# Fitting a minibinder to the helices of RecX

How can a small protein grip a surface where oily, aromatic and charged side chains lie side by side? This largely helical site on the regulatory protein RecX, from Pseudomonadota, sets tryptophan, leucine and valine among histidines, arginines and acids. A binder must cover the nonpolar parts while finding partners for the polar groups it buries.

The target sequence: MRRTNELPEVQPMTPAGMGHEMMLQGGSQRRNADDHQQFAEYVRAHAADLPFLSQEEERQLIRAGVARFTIDFDEARWLAVGILHDNQVALERHLDRRLEGVLHRYSKTGRRRKISRKEFNDAVAIYRNWARNGISEQDVKIKTKRMIEENDWRVGRSRWIQSKRWYNKIPD

The starting minibinder, 78 residues long: EEEEEEEEEVTPEMVRQILRGLRVYFNFRRAVDGDLEFDAPPAHSLLEELARDYTSDPAAVRRLASATLPLALREFGQ

Modelled complex:
């Protein structure tokens, strides 16, 4: 039994950078920096001047990174997030998670465990501010109502007329 | 259930995935923009943005970013 350097190898899932080649060539999954640069230019051209990028638009960018520039999916997502962050573009995907956190807190606050009309309107206003008005008030209301329904949170009645008409008239 | 709830735990796996994403981005930026220095304010903001892939809890976002920052400074920093 001779010298050995056997370290238990963590799973070699990413030969990022350079690495070691111990394997046969891995094919083309990790192309080259030109593909990353071309994708970055694509992202900047299509999205860097927007205040807000929808999830569908984000998916389209990532799909382009994979299909047109042959970039791994996770790498395309991480590159896009970094580029858009540097250009101050708000991502709907991230803002929706922040909104969910705000609404969750409202649903637990106090003894009523209901989201009031004021809290709903405050959440809508906060979201629009995060998105720098890149999404309409009505669309944020629809999103907020859908999120409340998907989480089975409850809403309160209007303070003035004791009804939920203010909520029910928002389109699904 | 009443009150024991919801603080999302920061795990080492999450930290490792955030570091991997940051590495992809910084390697790209260094290749394109040359001498890009890692400094705390922009890096902390990007770490928080990457952390939002893993949690919607604002406190957990900050804890992930804070747990990851020293490791990021060691790998990419000055």
């Amino acid at each position: 039994m001779r010298r050995t350097n056997e370290l238990p190898e963590v799973q070699p899932m990413t030969p990022a950078g350079m690495g070691h080649e111990m394997m046969l060539q891995g094919g083309s999954q990790r192309r080259n920096a030109d593909d990353h640069q071309q994708f970055a230019e694509y992202v900047r051209a299509h999205a860097a001047d927007l205040p807000f990028l929808s999830q569908e638009e984000e998916r389209q960018l990532i799909r382009a990174g994979v299909a047109r520039f042959t970039i791994d999916f996770d790498e395309a997502r991480w590159l896009a997030v970094g580029i858009l962050h540097d250009n101050q573009v708000a991502l709907e995907r991230h803002l929706d998670r922040r909104l969910e956190g705000v609404l969750h807190r409202y649903s637990k606050t106090g003894r009523r465990r209901k989201i009031s009309r004021k809290e709903f309107n405050d959440a809508v206003a906060i979201y629009r501010n995060w998105a720098r008005n890149g999404i309409s008030e009505q669309d944020v209301k629809i999103k907020t109502k859908r999120m409340i329904e998907e989480n089975d949170w409850r809403v309160g009645r209007s303070r003035w007329i004791q009804s939920k008409r203010w909520y029910n008239k928002i389109p699904d | 259930e009443e009150e024991e709830e919801e603080e999302e735990e920061v795990t080492p796996e999450m930290v490792r995935q955030i570091l991997r994403g940051l590495r992809v981005y910084f390697n790209f930026r260094r290749a394109v923009d040359g001498d890009l220095e890692f400094d705390a304010p922009p890096a902390h903001s990007l770490l928080e943005e990457l952390a939002r892939d893993y949690t919607s809890d604002p406190a957990a976002v900050r804890r992930l970013a804070s747990a990851t920052l020293p490791l990021a400074l060691r790998e990419f920093g000055q």

Every structure and every change in binding described here comes from computation, not experiment. Each variant is made from the working design, the best so far, and compared with it.

## Ala31→Arg

Binder Ala31, in the first helix, has no steady contact with RecX. Suppose we claim that arginine here leaves predicted binding about the same. True or false?

False: the variant is predicted to bind far better. Arg31 rests against target Ala33 and hydrogen-bonds to His36, so its length probably brings untouched surface within reach. This becomes the working design.

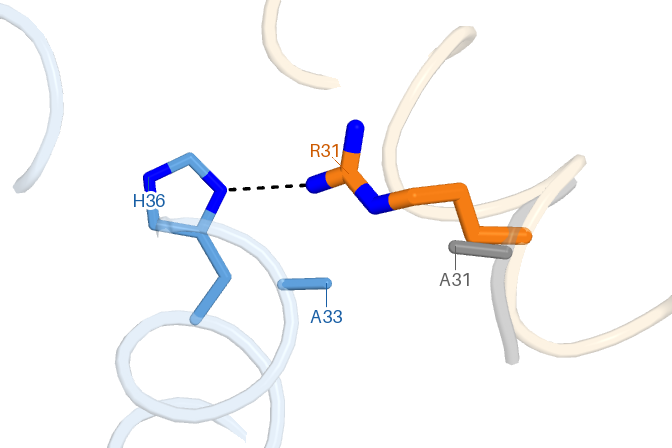
Ala31→Arg beside target Ala33 and His36, with the old side chain gray, the new one orange and target residues blue. In every panel, a dashed line is a polar contact in that particular model; a bond that most other predictions lack is treated as absent in the text.

## Arg20→Val

Binder Arg20, also in the first helix, lies against target Trp78. With valine there, does the variant bind more or less avidly?

Much less avidly, by prediction, so Arg20 stays. Val20 makes no steady target contact. It is probably too short to reach the ring, and it lacks the positive charge that suits an aromatic face.

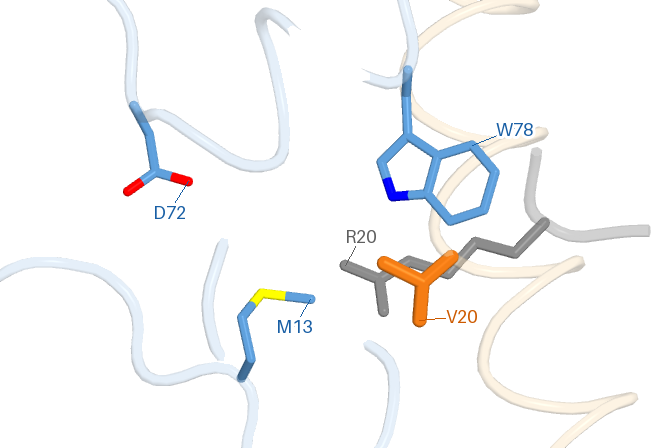
Arg20→Val with target Met13, Asp72 and Trp78.

## Arg20→Glu + Val24→Phe

Binder Arg20 meets target Trp78, while Val24, a turn along, touches target Glu75, Trp78 and Leu79. Should this pair go into affinity maturation?

No, it is predicted to undermine binding severely. Phe24 adds target His36 to its neighbors, but Glu20 loses Trp78. Binder Tyr25, Arg31 and Leu50 also part from target Ile83, Ala33 and Val81, respectively. This variant alone cannot divide the blame.

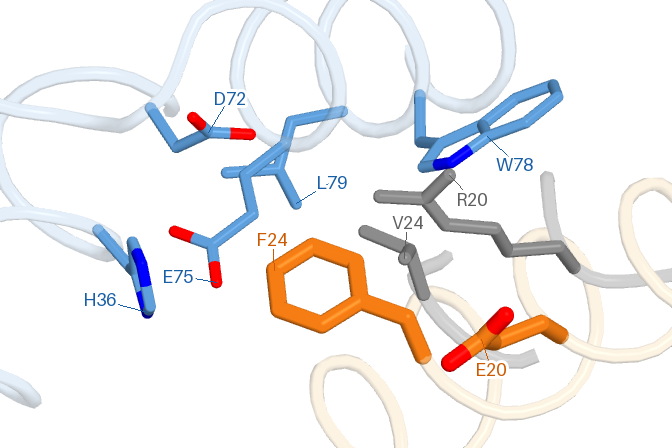
Arg20→Glu + Val24→Phe with target His36, Asp72, Glu75, Trp78 and Leu79.

## Arg31→Asn + Leu50→Gln

Binder Arg31 touches target Ala33 and His36, and Leu50, in the second helix, covers target Val81. Would you expect these amides to help engage RecX?

No, they should hinder engagement greatly, and the model cannot place the binder reliably. Asparagine may lack reach, and glutamine may suit valine's oily surface poorly, but their effects cannot be separated.

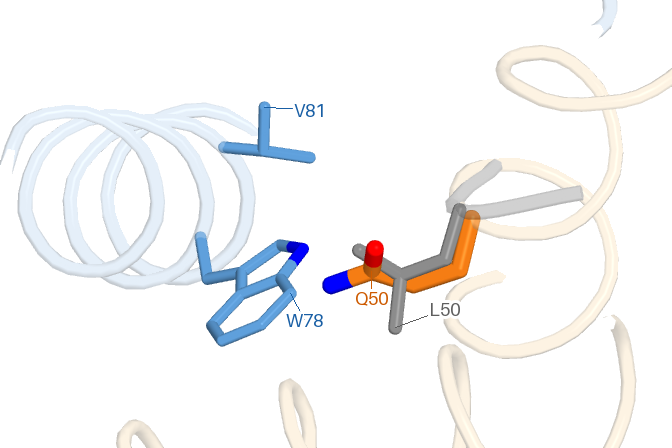
Leu50→Gln with target Trp78 and Val81.

## Gly21→Pro

Binder Gly21, within the first helix, only grazes target Trp78. Would proline loosen the binder's hold?

Yes, the predicted hold is much looser. Pro21 does press against Trp78, but binder Asp53 loses a backbone hydrogen bond with target Arg97. Proline lacks the amide hydrogen that a helix needs, so strain may outweigh the added contact.

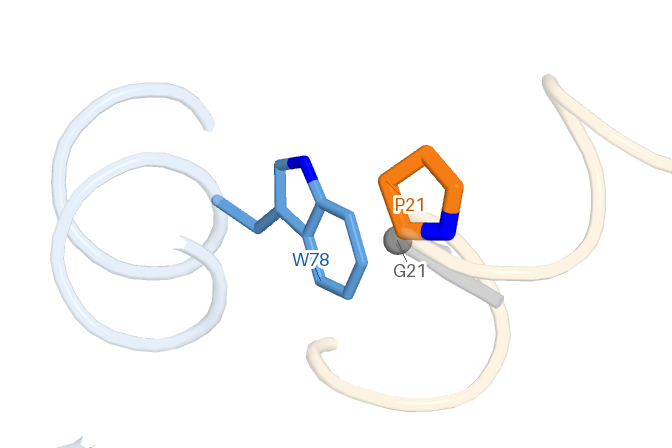
Gly21→Pro beside target Trp78.

## Leu50→Phe + Thr55→Pro

Binder Leu50 sits against target Val81, and Thr55, in the loop after the second helix, brushes target Arg97. Can this pair be regarded as beneficial?

No, it is predicted to be highly detrimental, and no dependable binding arrangement emerges. The ring might crowd Val81, or proline might redirect the loop; either could be responsible.

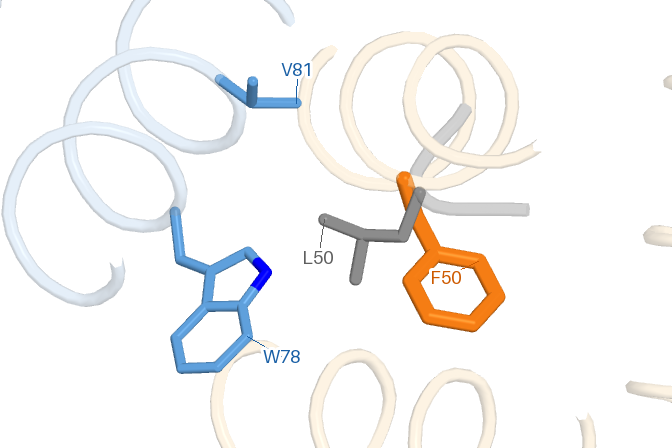
Leu50→Phe, overlaid on the earlier design's pose, with target Trp78 and Val81.

## Gly21→Ala

Alanine adds just a methyl group to binder Gly21, at the fringe of target Trp78. This variant and the working design bind about equally: true or false?

False: predicted binding is far worse, and the binder's position becomes uncertain. Alanine usually suits helices, and the contacts offer no explanation. Gly21 stays.

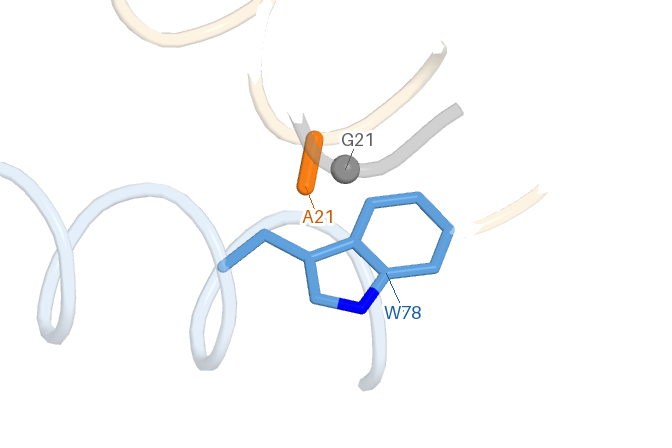
Gly21→Ala beside target Trp78.

## Arg20→Glu

Here glutamate alone replaces binder Arg20, the neighbor of target Trp78. Can you tell whether binding becomes more or less avid?

Far less avid, in the prediction. Glu20 finds no steady partner. Binder Leu50 trades target Val81 for Trp78, and binder Ser56 gains target Glu100, while binder Tyr25 leaves target Leu79. As with valine, losing arginine's reach and charge is the likely cause, and it could account for the earlier result with Phe24.

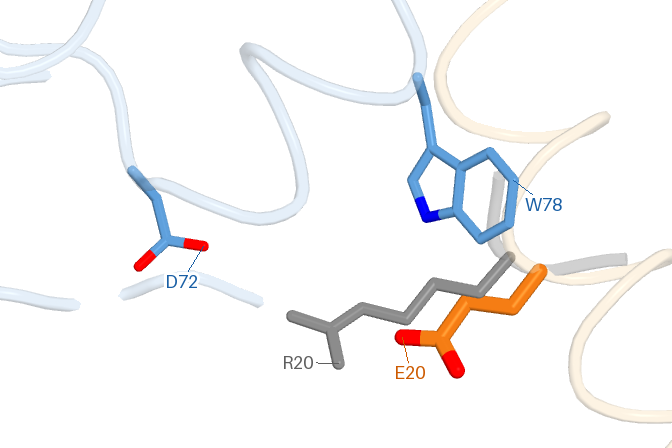
Arg20→Glu with target Asp72 and Trp78.

## Arg31→Lys + Ser56→Asp

Binder Arg31 meets target Ala33 and His36, while Ser56, in the loop, leans on target Arg97. Do these replacements belong in affinity maturation?

No, they appear to weaken predicted binding drastically, leaving no trustworthy model of the complex. Lysine keeps the charge but lacks arginine's broad hydrogen-bonding tip. That may matter, although Asp56 could equally be at fault.

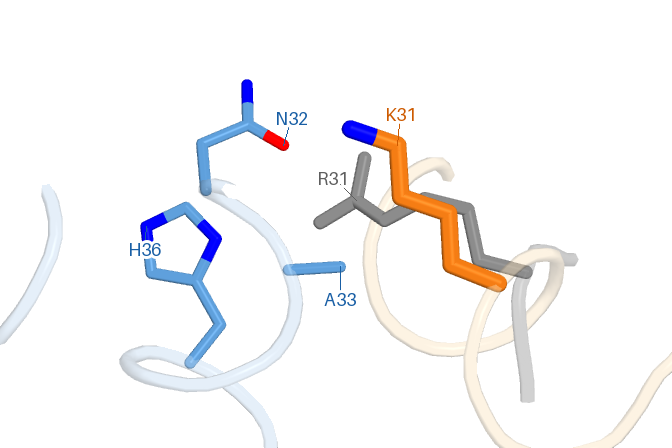
Arg31→Lys with target Asn32, Ala33 and His36.

## Gly21→Ala + Arg52→Leu

Binder Gly21 skims target Trp78. Binder Arg52, in the second helix, touches target His94 and Arg98, close to the latter's positive charge, and shares a backbone hydrogen bond with target Arg97. Would you expect this pair to help?

Yes, it is predicted to improve engagement, and both replacements enter the working design. Ala21 now rests on Trp78. Leu52 keeps its predecessor's contacts and also lies along Arg97. Binder Ser56 and Pro58 gain target Glu100 and Gly101, respectively, though binder Asp53 loses its backbone bond with Arg97.

Since Ala21 alone fared badly, Leu52 probably makes the difference, removing repulsion while covering the arginines' hydrocarbon stems. It is never tested alone, however, so the two may cooperate.

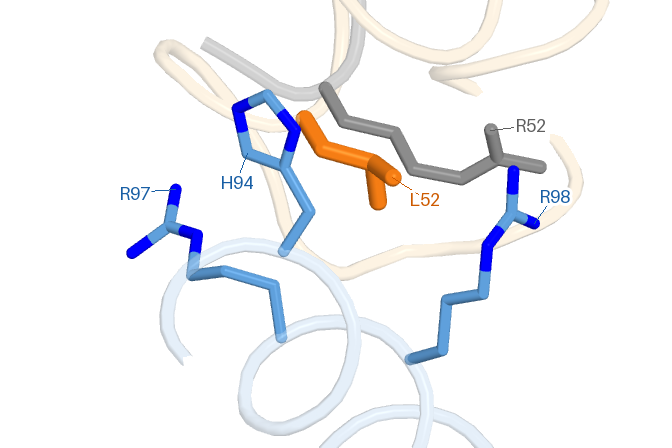
Arg52→Leu with target His94, Arg97 and Arg98.

## Glu5→Val

Binder Glu5, in the acidic opening stretch, makes only glancing contact with target Lys108. Would valine loosen the hold?

No, the predicted hold is essentially unchanged. Val5 has no steady target contact, suggesting that this position contributes little. The working design keeps Glu5.

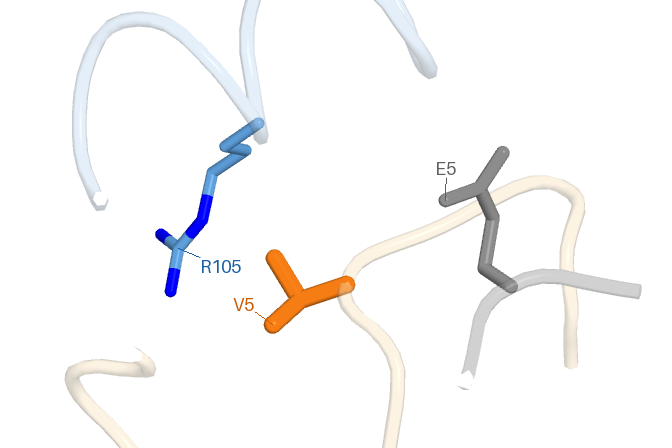
Glu5→Val with target Arg105, the old binder overlaid on the new pose.

## Leu46→His

Binder Leu46, in the second helix, lies against target His85. Can histidine be considered beneficial here?

No, it is predicted to be very detrimental, and the binder has no reliable placement. Its small, polar ring may be a poor substitute for leucine's nonpolar surface. Leu46 stays.

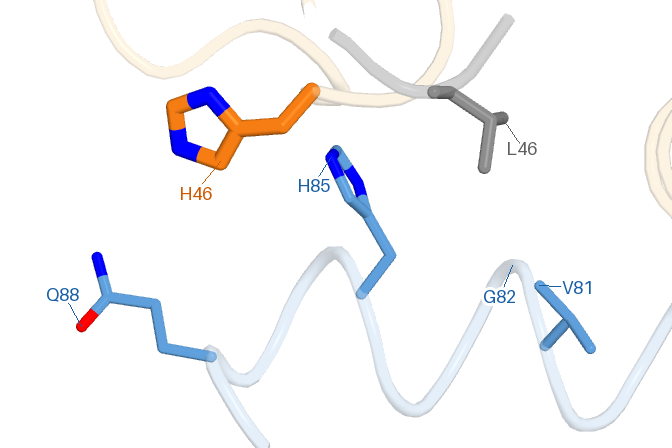
Leu46→His, overlaid on the earlier design's pose, with target Val81, Gly82, His85 and Gln88.

## Arg29→Leu

Binder Arg29, in the first helix, forms a salt bridge with target Asp86. Leucine here binds about as well: true or false?

False: the variant is predicted to bind far worse. Leu29 has no steady partner, the binder shifts, and binder Val24 loses target Leu79. The salt bridge probably helps hold the helix in register, so Arg29 is kept.

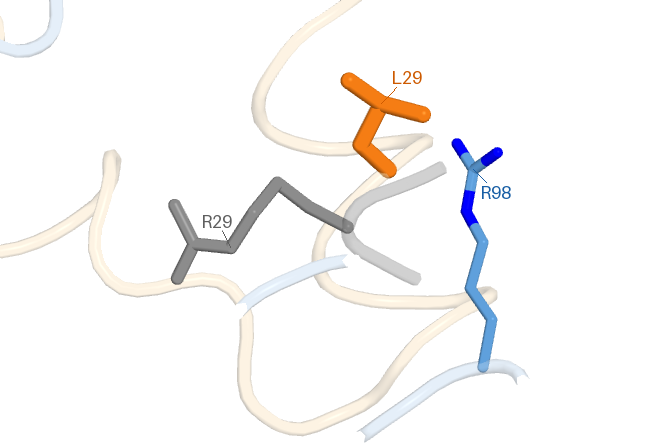
Arg29→Leu with target Arg98, the old binder overlaid on the new pose.

## Leu46→Tyr

Tyrosine now replaces binder Leu46 against target His85. Would you say the variant binds more or less avidly?

About equally avidly, by prediction. Tyr46 touches target Gly82 as well as His85, but binder Ser45 loses its hydrogen bond to His85. The larger ring may supply nonpolar surface that histidine lacks, with gain and loss roughly cancelling. Leu46 remains.

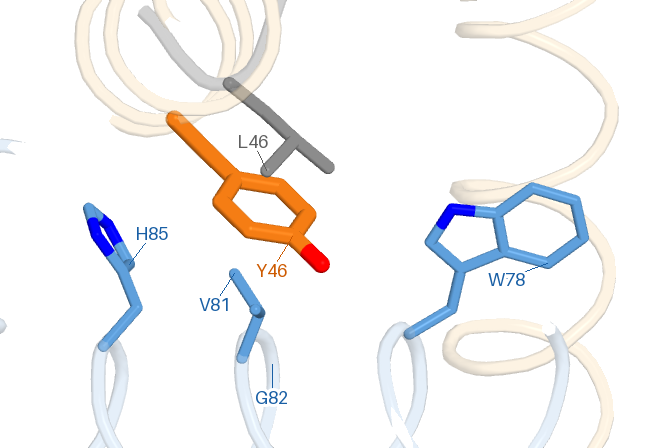
Leu46→Tyr with target Trp78, Val81, Gly82 and His85.

## Val24→Phe

Binder Val24 nestles among target Glu75, Trp78 and Leu79. Should phenylalanine go into affinity maturation on its own?

Yes, it boosts predicted binding and joins the working design. Phe24 keeps those neighbors and reaches target His36, while binder Val32 gains contact with target Gln37. The ring probably fills space that valine leaves open. Glu20 may have masked this benefit earlier, although the rest of the binder has also changed since then.

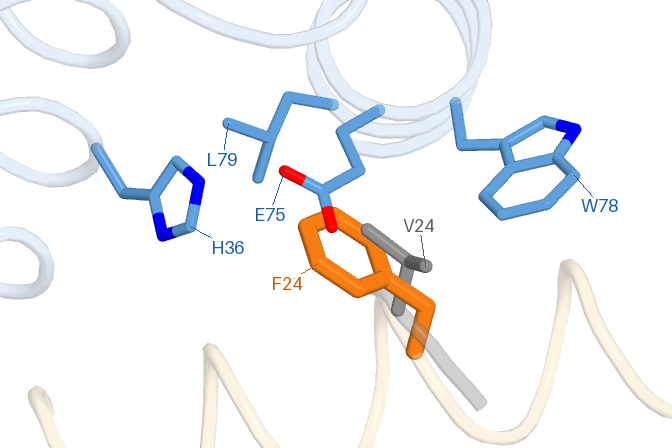
Val24→Phe with target His36, Glu75, Trp78 and Leu79.

## Glu49→Arg

Binder Glu49, in the second helix, touches and hydrogen-bonds to target His94. Would you expect reversing its charge to help engagement?

No, predicted engagement seems unaffected. Arg49 lies against target His85, hydrogen-bonds to the backbone of target Val89 and shares a backbone hydrogen bond with His94. Binder Ser45 also settles against His85. One polar arrangement apparently substitutes for another, and Glu49 stays.

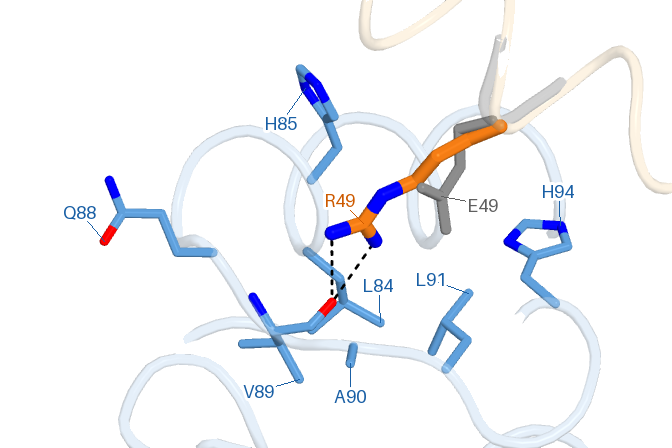
Glu49→Arg with target Leu84, His85, Gln88, Val89, Ala90, Leu91 and His94.

## Asp57→Ser

Binder Asp57, in the loop before the third helix, has no steady target contact. Would serine loosen the hold?

No, the predicted hold is about the same. Ser57 likewise finds no partner, which probably explains the indifference. Asp57 is retained.

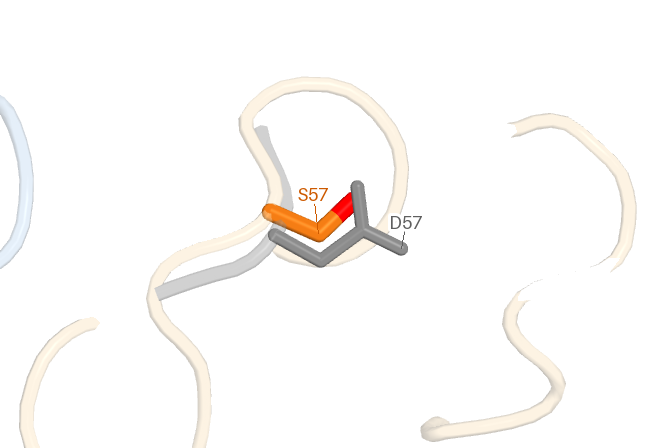
Asp57→Ser, with no target residue close enough to be drawn.

## What RecX asks of a binder

The best design carries Gly21→Ala + Val24→Phe + Ala31→Arg + Arg52→Leu. It has a confidently modelled interface and is predicted to bind far better than the starting design.

Its sequence: EEEEEEEEEVTPEMVRQILRALRFYFNFRRRVDGDLEFDAPPAHSLLEELALDYTSDPAAVRRLASATLPLALREFGQ

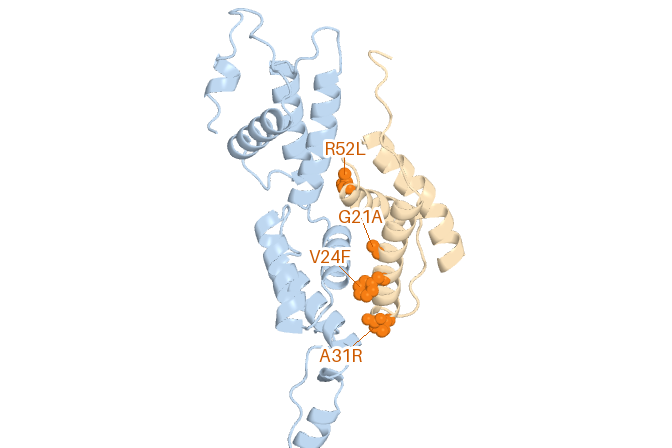
The whole final complex, with the target pale blue, the binder pale orange and side chains that differ from the start as orange spheres.

On the binder's first helix, the predictions favor aromatic bulk flanked by arginines. Phe24, together with the untested Tyr25 and Phe28, covers the target patch around His36, Trp78, Leu79 and Ile83. Binder Arg20 lies on target Trp78, and binder Arg29 pairs with target Asp86. Binder Arg31 reaches target Ala33, although its hydrogen bond to His36 is absent from the final model.

On the second helix, they favor leucine or tyrosine at binder position 46, against target His85, and leucine at 52, beside target Arg97 and Arg98. Alanine at 21 is favored only in company with Leu52. Binder position 49 accepts glutamate or arginine near target His94, where the untested binder Asp53 adds a hydrogen bond along with a salt bridge to target Arg93. Binder positions 5 and 57 seem to matter little.

The predictions argue against valine or glutamate at binder position 20, leucine at 29, proline at 21 and histidine at 46. They also suggest keeping Arg31 and Leu50, though replacements of those residues fared badly only in pairs and were never tested alone.